Mutating a minibinder against a DUF4166 domain-containing protein

The target was a DUF4166 domain-containing protein from Actinomycetes, or possibly one domain of it.

Target sequence: MTYTVLSLRRAWSGLVPPAPEEVVGDLRASFVAPLRTVAPRGLGLIGLPRWYGKRFRREGASVTGVNLLRSPGHSTGGSTGELVETLPMQVQLGVSLADDLPALVVTYPKESPRPWPWVRDELRVLPDGTILGMTFVDLPGLRRTGGTPFLLTRT

Starting binder sequence: DDELYEIFKGFSPETLAFIAEQLLSVVEDEDDGDELKEKLKKFIDDVLKGSKDREENVKELIELAKEIQ

Predicted starting complex, target first:
């Protein structure tokens, strides 16, 4: 594993988004060091305890999705059994807050629990096919501080 | 500034801690960011312990965000 927070941020502007249909299915999330221990706690604080990843589905002409949680007491790792859907997502092509270049953008309906209406993920594809996500807090003074990286891989 | 304060004061301690963790990830690989990293780690710990009141937490987080810019 050669990915670090810095190396992923440096790579960001050179990457292109996946087509929406390319993310359809279940994608398992992971973090790079040192985020590996901190980021799961942060997500647990705001409604994603035991976060597994994201599930994207085709709905008519568009793609939507949900977040996936592992069930308590079930530790099969990598398995899609015992996954709980939560936090519906809106998915669309857009432009990155970091560089104004194309990204696949994930947002949350304004009716979502706080702070999710201000949470924004952006997705692009790394050379090895792994999806790089960057999480932003879309508020004045925060949206330009850079994204927090996470990785998505097909299960 | 005033807009951010109004939004933040509606956030739970857990949400303020989450935002601070996002800021921490921004400075994590900075060569000379050690002092700011420690401030953010202390802020997160203090907020989750409930050792400061809500108004102090909100003002402190806004100041930390300004330091990163």
């Amino acid at each position: 594993m050669t990915y670090t927070v810095l190396s992923l941020r440096r790579a960001w502007s050179g990457l292109v988004p996946p087509a929406p249909e390319e993310v359809v299915g279940d994608l398992r999330a992971s973090f790079v060091a040192p985020l590996r221990t901190v980021a799961p706690r942060g997500l647990g604080l705001i409604g994603l305890p035991r976060w597994y990843g994201k599930r994207f589905r085709r709905e008519g002409a568009s793609v939507t999705g949900v977040n996936l949680l592992r069930s308590p007491g079930h530790s099969t790792g990598g398995s899609t059994g015992e996954l709980v859907e939560t936090l519906p997502m809106q998915v669309q092509l857009g432009v990155s807050l970091a560089d104004d270049l194309p990204a696949l953008v994930v947002t949350y309906p304004k009716e979502s629990p706080r702070p999710w209406p201000w949470v924004r993920d952006e997705l692009r594809v790394l050379p090895d096919g792994t999806i790089l996500g960057m999480t932003f807090v879309d508020l004045p003074g925060l949206r330009r501080t850079g994204g927090t990286p996470f990785l998505l891989t097909r299960t | 500034d005033d807009e951010l304060y109004e939004i933040f004061k509606g956030f739970s301690p857990e949400t303020l801690a989450f935002i601070a963790e996002q800021l921490l990830s921004v400075v994590e690989d900075e060569d000379d960011g050690d002092e700011l990293k420690e401030k953010l780690k202390k802020f997160i710990d203090d907020v989750l312990k409930g050792s400061k009141d809500r108004e102090e937490n909100v003002k402190e987080l806004i100041e930390l965000a300004k330091e990163i810019q």

All structures and binding outcomes described here were predicted computationally rather than measured.

The first variant, Q69N, left predicted binding about the same. Gln69, at the binder's C-terminus, hydrogen-bonded to the backbone of target Gly141, and the shorter asparagine made the same bond. The starting sequence remained the best design so far.

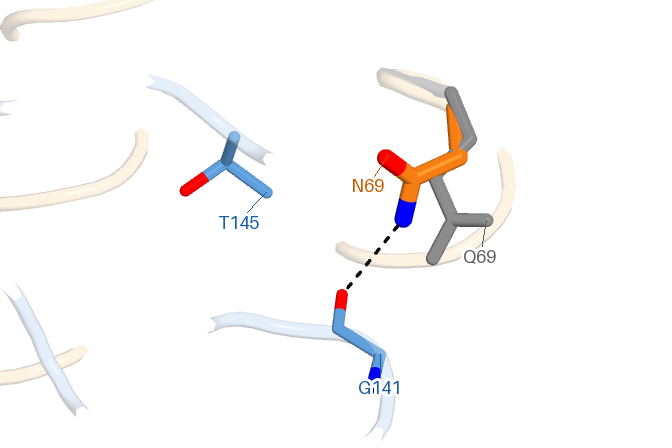
Q69N beside target Gly141 and Thr145, with the old side chain in gray, the new one in orange and target residues in blue. Here and below, any dashes link polar atoms that lie close in one sampled model; the text counts only contacts that most of the models share.

I7N+F18V was predicted to impair binding severely and was dropped. In the starting binder, Ile7 in helix 1 lay against target Trp118 and Leu139, while Phe18 in helix 2 covered target Gly42 and Ile46. The variant could not be placed reliably on the target, so its contacts were unknown. Both mutations removed hydrophobic surface, and either could have contributed.

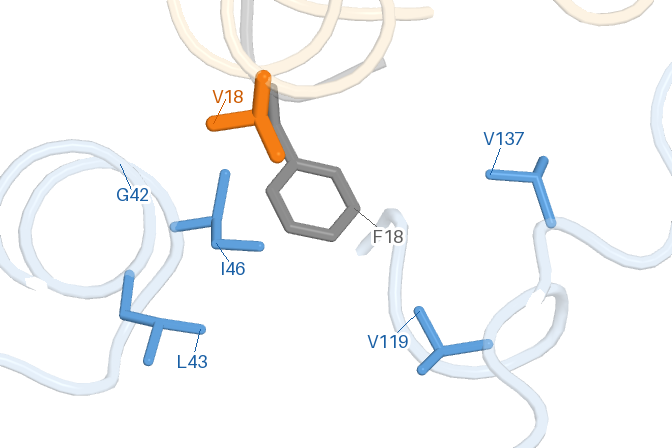
F18V with target Gly42, Leu43, Ile46, Val119 and Val137.

E21D+L23M, both in helix 2, gave a poorer predicted binder. Glu21 had rested on target Val38, formed a salt bridge with Arg41 and hydrogen-bonded to the backbone of Gly42, whereas aspartate only grazed Val38 and Gly42. Met23 sat more firmly on target Leu142 than leucine had, but binder Ser25 lost a hydrogen bond to target Arg9. The shorter reach at position 21 was a plausible cause, though it was not tested alone, and neither mutation was kept.

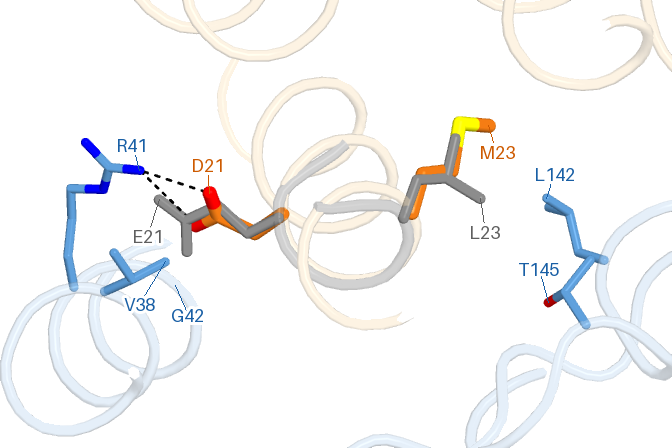
E21D+L23M with target Val38, Arg41, Gly42, Leu142 and Thr145.

E28N+I44F ranked level with the best design so far. In helix 2, Asn28 gave up the contact that glutamate had made with target Pro34, and nearby binder Asp29 left target Leu6. In helix 3, Phe44 leaned on target Arg41 and Leu45, where isoleucine had only brushed Arg41. The gains and losses may have cancelled, or may all have been minor. The pair was set aside.

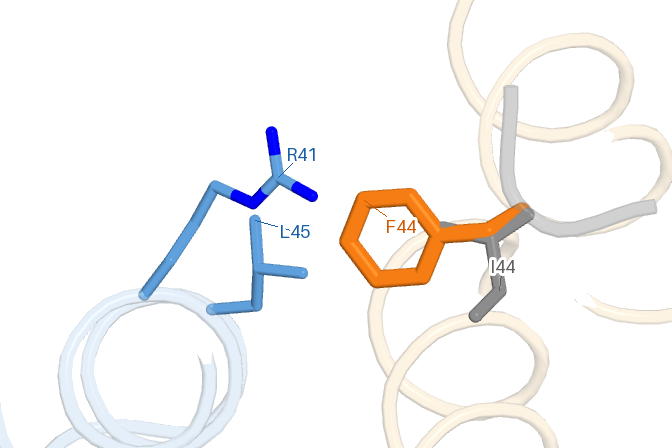
I44F next to target Arg41 and Leu45.

F18V alone was expected to reduce affinity sharply. Valine still touched target Gly42 and Ile46, but its neighbours changed: binder Glu21 lost its salt bridge to target Arg41 and its hydrogen bond to Gly42, and binder Ser25 no longer packed against target Thr148. A new hydrogen bond from binder Gln22 to the backbone of target Thr135 did not compensate. Glycine leaves a hollow on a helix surface, which a broad aromatic ring probably filled much better than valine could. Phe18 stayed, and its loss was sufficient to explain the earlier I7N+F18V result, leaving the effect of I7N unresolved.

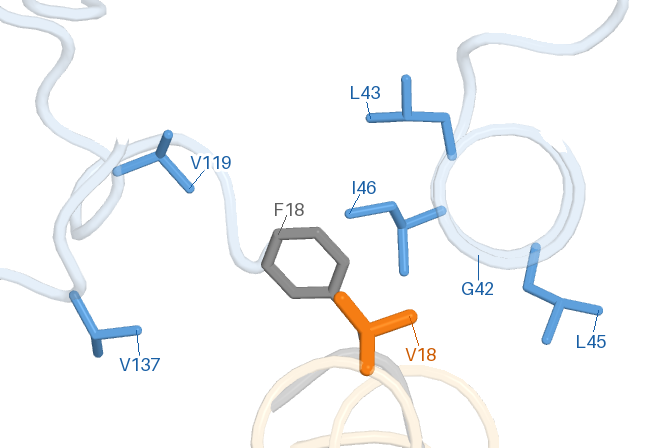
F18V among target Gly42, Leu43, Leu45, Ile46, Val119 and Val137.

With E28A, predicted binding was essentially unchanged. Alanine kept the contact with target Pro34, and the backbone of binder Val26 gained a hydrogen bond to target Arg9. The charge at position 28 therefore seemed dispensable, but the mutation was not adopted.

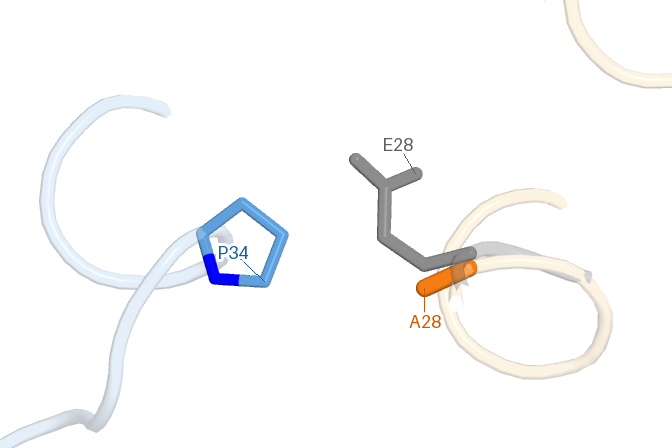
E28A beside target Pro34.

F8W was neither a better nor a poorer predicted binder. Phe8 in helix 1 touched target Leu142, and the larger tryptophan reached Leu139 as well. Along the same helix, Leu4 moved from target Leu139 to Pro140, Ile7 left target Trp118, and Gly10 lost its backbone hydrogen bond to target Arg114. The bigger ring appeared to trade contacts with its neighbours, and the starting design still stood.

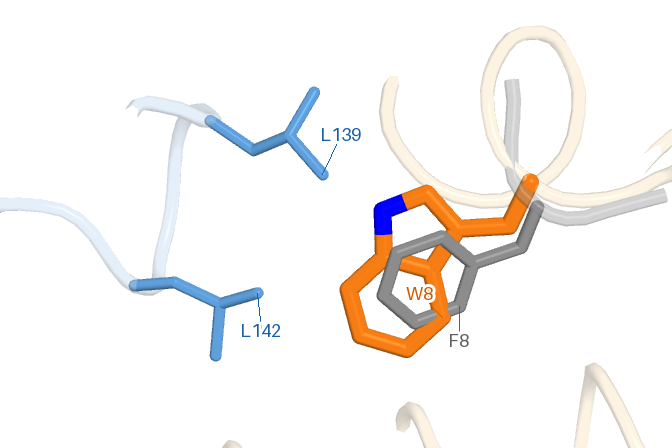
F8W with target Leu139 and Leu142.

Q22H was predicted to strengthen binding greatly. Gln22, in helix 2, had lain against target Val137 and hydrogen-bonded to Thr148. Histidine preserved both interactions, while also packing against target Gly147 and bonding to the backbone of Gly146. Elsewhere, binder Val26, Glu28 and Ile68 gained contacts with target Gly146, Val5 and Thr145, respectively, although binder Ser25 lost a hydrogen bond to target Arg9. A flat, polar ring probably suited this glycine-rich loop, whose backbone is open to close approach. The Q22H variant became the best design so far.

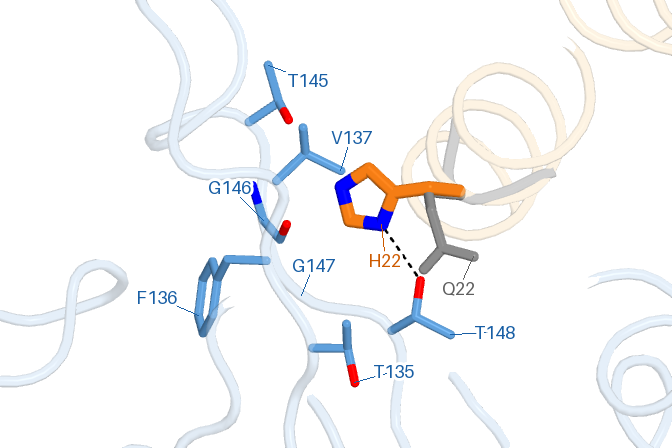
Q22H with target Thr135 to Val137 and Thr145 to Thr148.

Added to that design, S25I+Q69N made little difference to expected affinity and was not kept. In helix 2, Ile25 exchanged serine's hydrogen bonds to target Arg9 and Thr148 for hydrophobic contact with Leu35 and Val38, while still touching Thr148. Asn69 retained the bond to target Gly141 but no longer packed against it. Binder His22 settled onto target Thr148, losing its contact with Gly147 and its hydrogen bonds to Gly146 and Thr148. Either the new packing offset these losses, or histidine's advantage did not rest on those particular bonds.

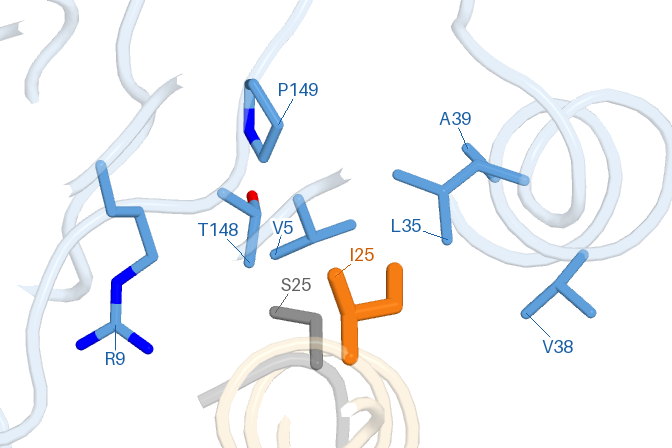
S25I near target Arg9, Leu35, Val38 and Thr148.

V26Q+Q69N ranked worse than the best design so far. Like valine, Gln26 in helix 2 lay against target Thr145 and Gly146, and it added hydrogen bonds to the Gly146 backbone and to Thr148. However, binder His22 switched its bond from target Gly146 to Thr145, and binder Glu28 and Ile68 lost their respective contacts with target Val5 and Thr145. Asn69 again kept only the bond to target Gly141. Because Q69N had been neutral on the starting design, V26Q was the likelier cause, perhaps by competing with His22 for the same loop. Extra hydrogen bonds did not guarantee a better prediction, and the pair was discarded.

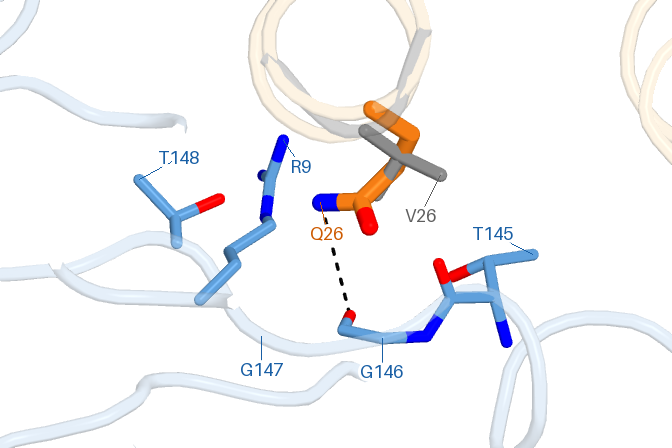
V26Q with target Arg9 and Thr145 to Thr148.

F11M+T15W was a far poorer predicted binder. Phe11, in the loop between helices 1 and 2, had nestled among target Arg114, Pro115, Trp118 and Leu139, of which methionine reached only Trp118. In helix 2, Trp15 added target Trp118 to threonine's contact with Pro115. Binder Glu3 picked up target Pro140, but binder Leu4, Ile68 and Gln69 lost packing against target Leu139, Thr145 and Gly141, respectively. Removing a well-seated ring, adding bulk beside it, or both could have been responsible. Neither mutation went forward.

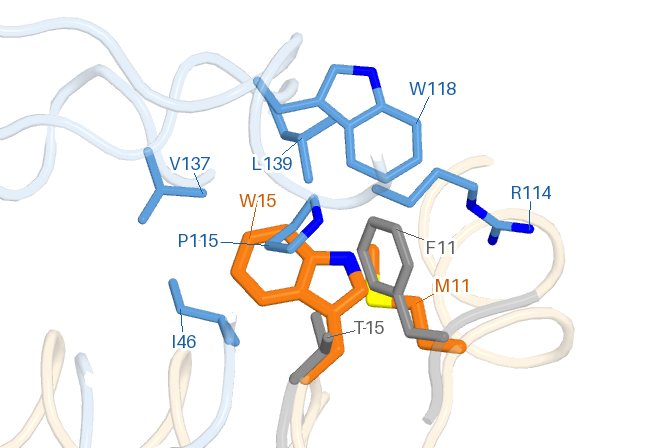
F11M+T15W near target Arg114, Pro115, Trp118 and Leu139.

E21I+A65V was predicted to improve binding. In the design carrying His22, Glu21 merely rested on target Val38, without its earlier salt bridge, and isoleucine covered both Val38 and Gly42. In helix 4, Ala65 had scarcely reached target Leu142, whereas valine fitted against Gly141 and Leu142. Binder Ser25 also gained contact with target Leu35, while binder Val26 left target Gly146. Each mutation put more nonpolar surface against a nonpolar patch, a likely source of the gain, although their shares could not be separated. Both joined Q22H in the best design so far.

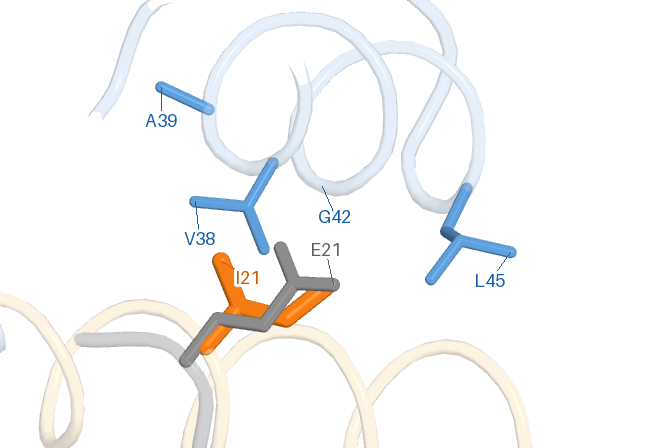
E21I with target Val38, Ala39, Gly42 and Leu45.

I68V ranked about the same as this new design. Both side chains reached from helix 4 to target Thr145, suggesting that isoleucine's extra carbon contributed little. Ile68 was retained.

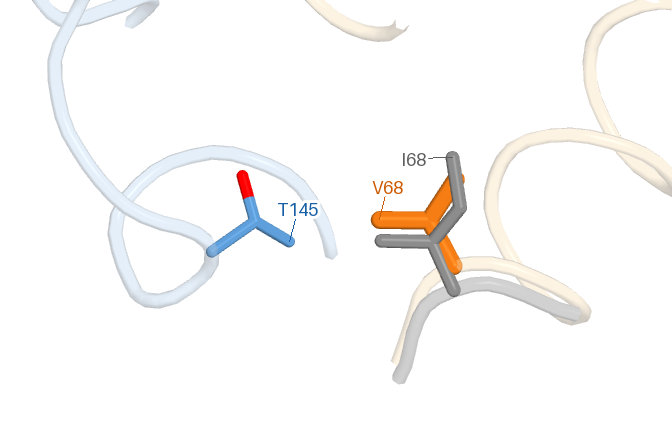
I68V beside target Thr145.

I44D had no appreciable effect on predicted binding. Ile44 made no consistent contact with the target in this design, while aspartate formed a salt bridge with target Arg41. Surface ion pairs often return little more than the cost of displacing water from their charges, which may have been the case here. The mutation was left out.

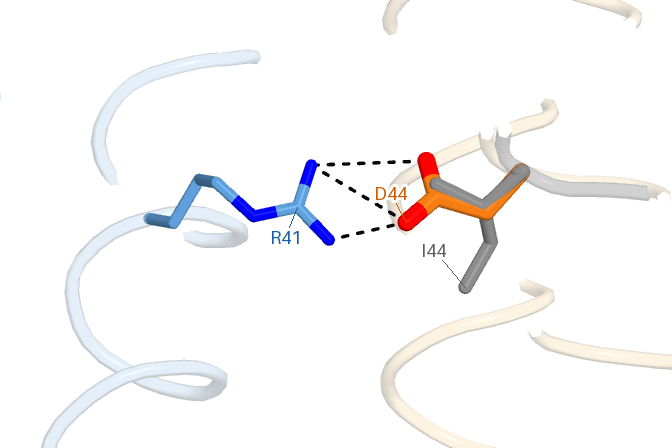
I44D beside target Arg41.

E3M+F18L was predicted to weaken binding substantially and was rejected. Met3 in helix 1 settled on target Pro140, which glutamate had only skimmed. Leu18 still met target Gly42 and Ile46, yet binder Phe11, Ile19 and Ile21 lost their respective contacts with target Leu139, Leu142 and Gly42. A role for E3M could not be excluded, but the pattern recalled F18V: an aliphatic side chain kept the local contacts while others fell away. The Phe18 ring thus seemed to help seat the surrounding interface.

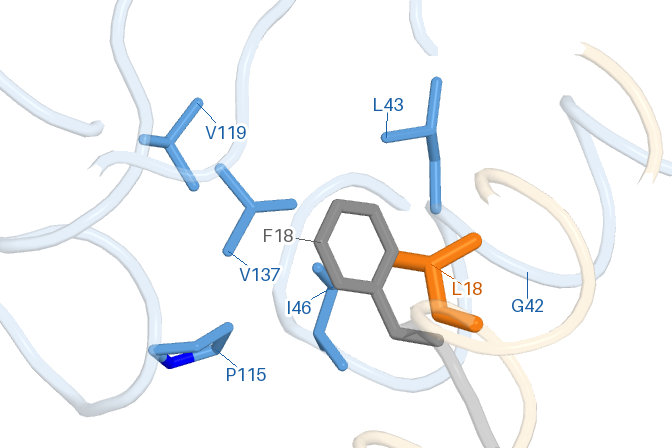
F18L among target Gly42, Leu43, Ile46, Pro115, Val119 and Val137.

Expected affinity held steady with L24D+E28M, both in helix 2. Leu24 had been in marginal contact with target Val38, and aspartate found no lasting partner. Met28 kept glutamate's contacts with target Val5 and Pro34 and added Leu35, but binder Ser25 came off Leu35 and binder Leu48 came off target Leu45. Both positions appeared tolerant, and the best design so far was unchanged.

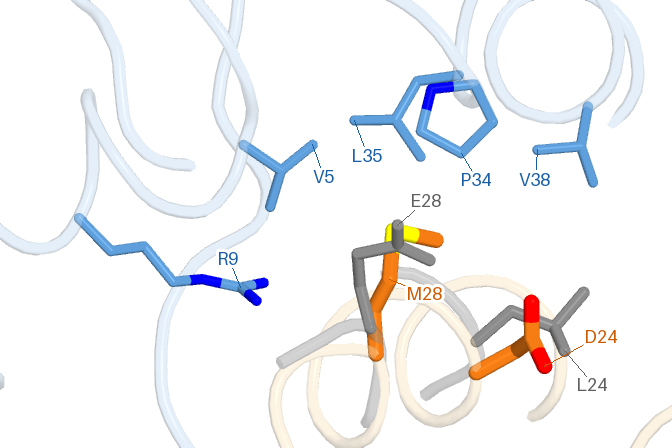
L24D+E28M with target Val5, Arg9, Pro34, Leu35 and Val38.

A17I gave a comparable predicted binder. In helix 2, isoleucine pressed against target Leu45, which alanine had hardly reached. Binder Leu24 and Glu28 gained contacts with target Leu35 and Leu6, and the His22 backbone bonded to target Thr148. In return, binder Ile21, Ser25 and Asp29 lost target Gly42, Leu35 and Leu6, respectively. This looked like a redistribution of contacts, and Ala17 stayed.

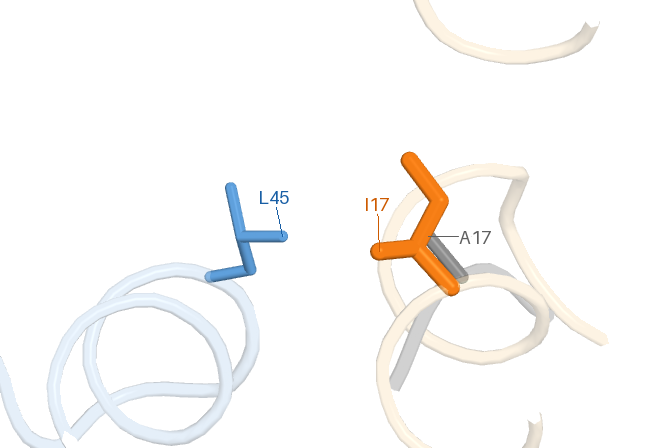
A17I beside target Leu45.

A17W+D29I ranked far worse. Trp17 spread over target Leu45 and onto Gly42, which binder Ile21 ceased to touch. Asp29, in the loop after helix 2, had lain against target Leu6 and formed a salt bridge with Arg9, but isoleucine held neither. Binder Ile19 and Ser25 also lost target Leu142 and Leu35, although binder Val26 regained target Gly146. Since isoleucine had been tolerated at position 17, the cause may have been tryptophan's much greater bulk, the loss of Asp29, or both. The pair was not kept.

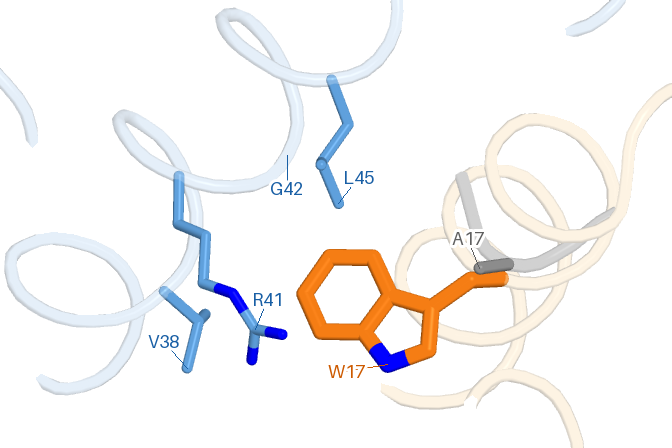
A17W with target Val38, Arg41, Gly42 and Leu45.

S25F was expected to reduce affinity. Phenylalanine kept the backbone hydrogen bond to target Arg9 and the packing against Leu35 and Thr148, and it extended to Val38 and Ala39. It gave up serine's side-chain bonds to Arg9 and Thr148, while binder His22 and Leu48 lost contact with target Gly147 and Leu45. Isoleucine also lacks a hydroxyl and had been tolerated here alongside Q69N, so crowding by the large ring seemed a better explanation than the missing bonds alone. Ser25 was retained.

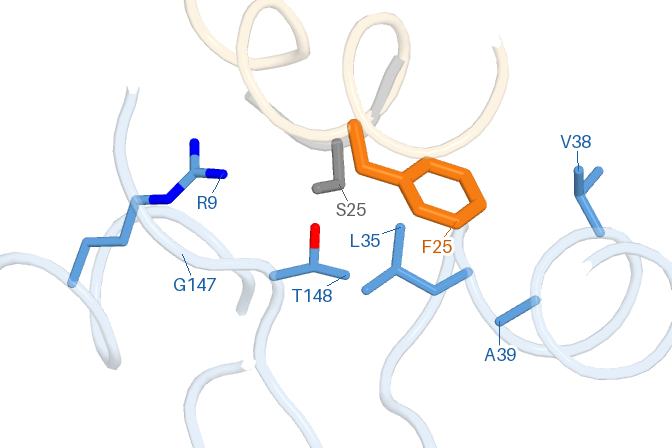
S25F with target Arg9, Leu35, Val38, Ala39, Gly147 and Thr148.

The best design overall carried E21I+Q22H+A65V. It was a far better predicted binder than the starting design, and its interface was modelled with confidence.

Final binder sequence: DDELYEIFKGFSPETLAFIAIHLLSVVEDEDDGDELKEKLKKFIDDVLKGSKDREENVKELIELVKEIQ

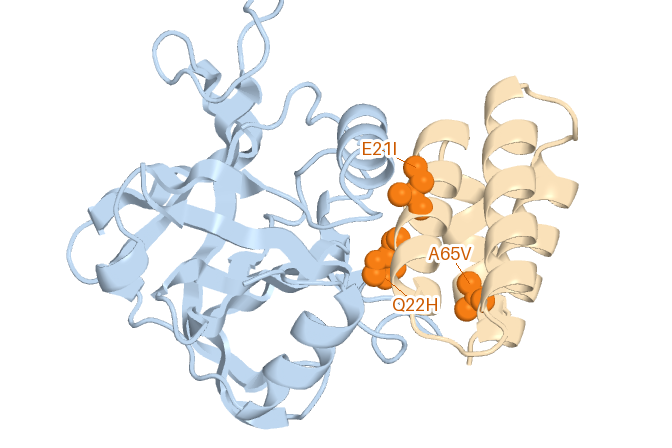
The final complex, with the target in pale blue, the binder in pale orange and the side chains changed by E21I+Q22H+A65V as orange spheres.

Against this target, the predictions favored an interface built around binder helix 2. The clearest preferences were for phenylalanine at position 18, over target Gly42 and Ile46, and histidine at position 22, against target Val137, Gly147 and Thr148. Moderately sized hydrophobic residues were favored as a pair at position 21, facing target Val38 and Gly42, and position 65, facing target Gly141 and Leu142. Evidence from paired mutations also supported keeping Phe11 near target Pro115 and Trp118, Val26 beside target Thr145, and the acidic Asp29 opposite target Arg9.

The predictions disfavored valine or leucine at position 18 and a large ring at position 25. Less certainly, they argued against tryptophan at 15 or 17, a short acid at 21 and glutamine at 26. Binder positions 8, 24, 28, 44, 68 and 69 accepted substitutions without a clear gain. Overall, a new contact was seldom enough by itself, and the favored side chains fitted their own patch of the target while leaving most neighbouring contacts intact.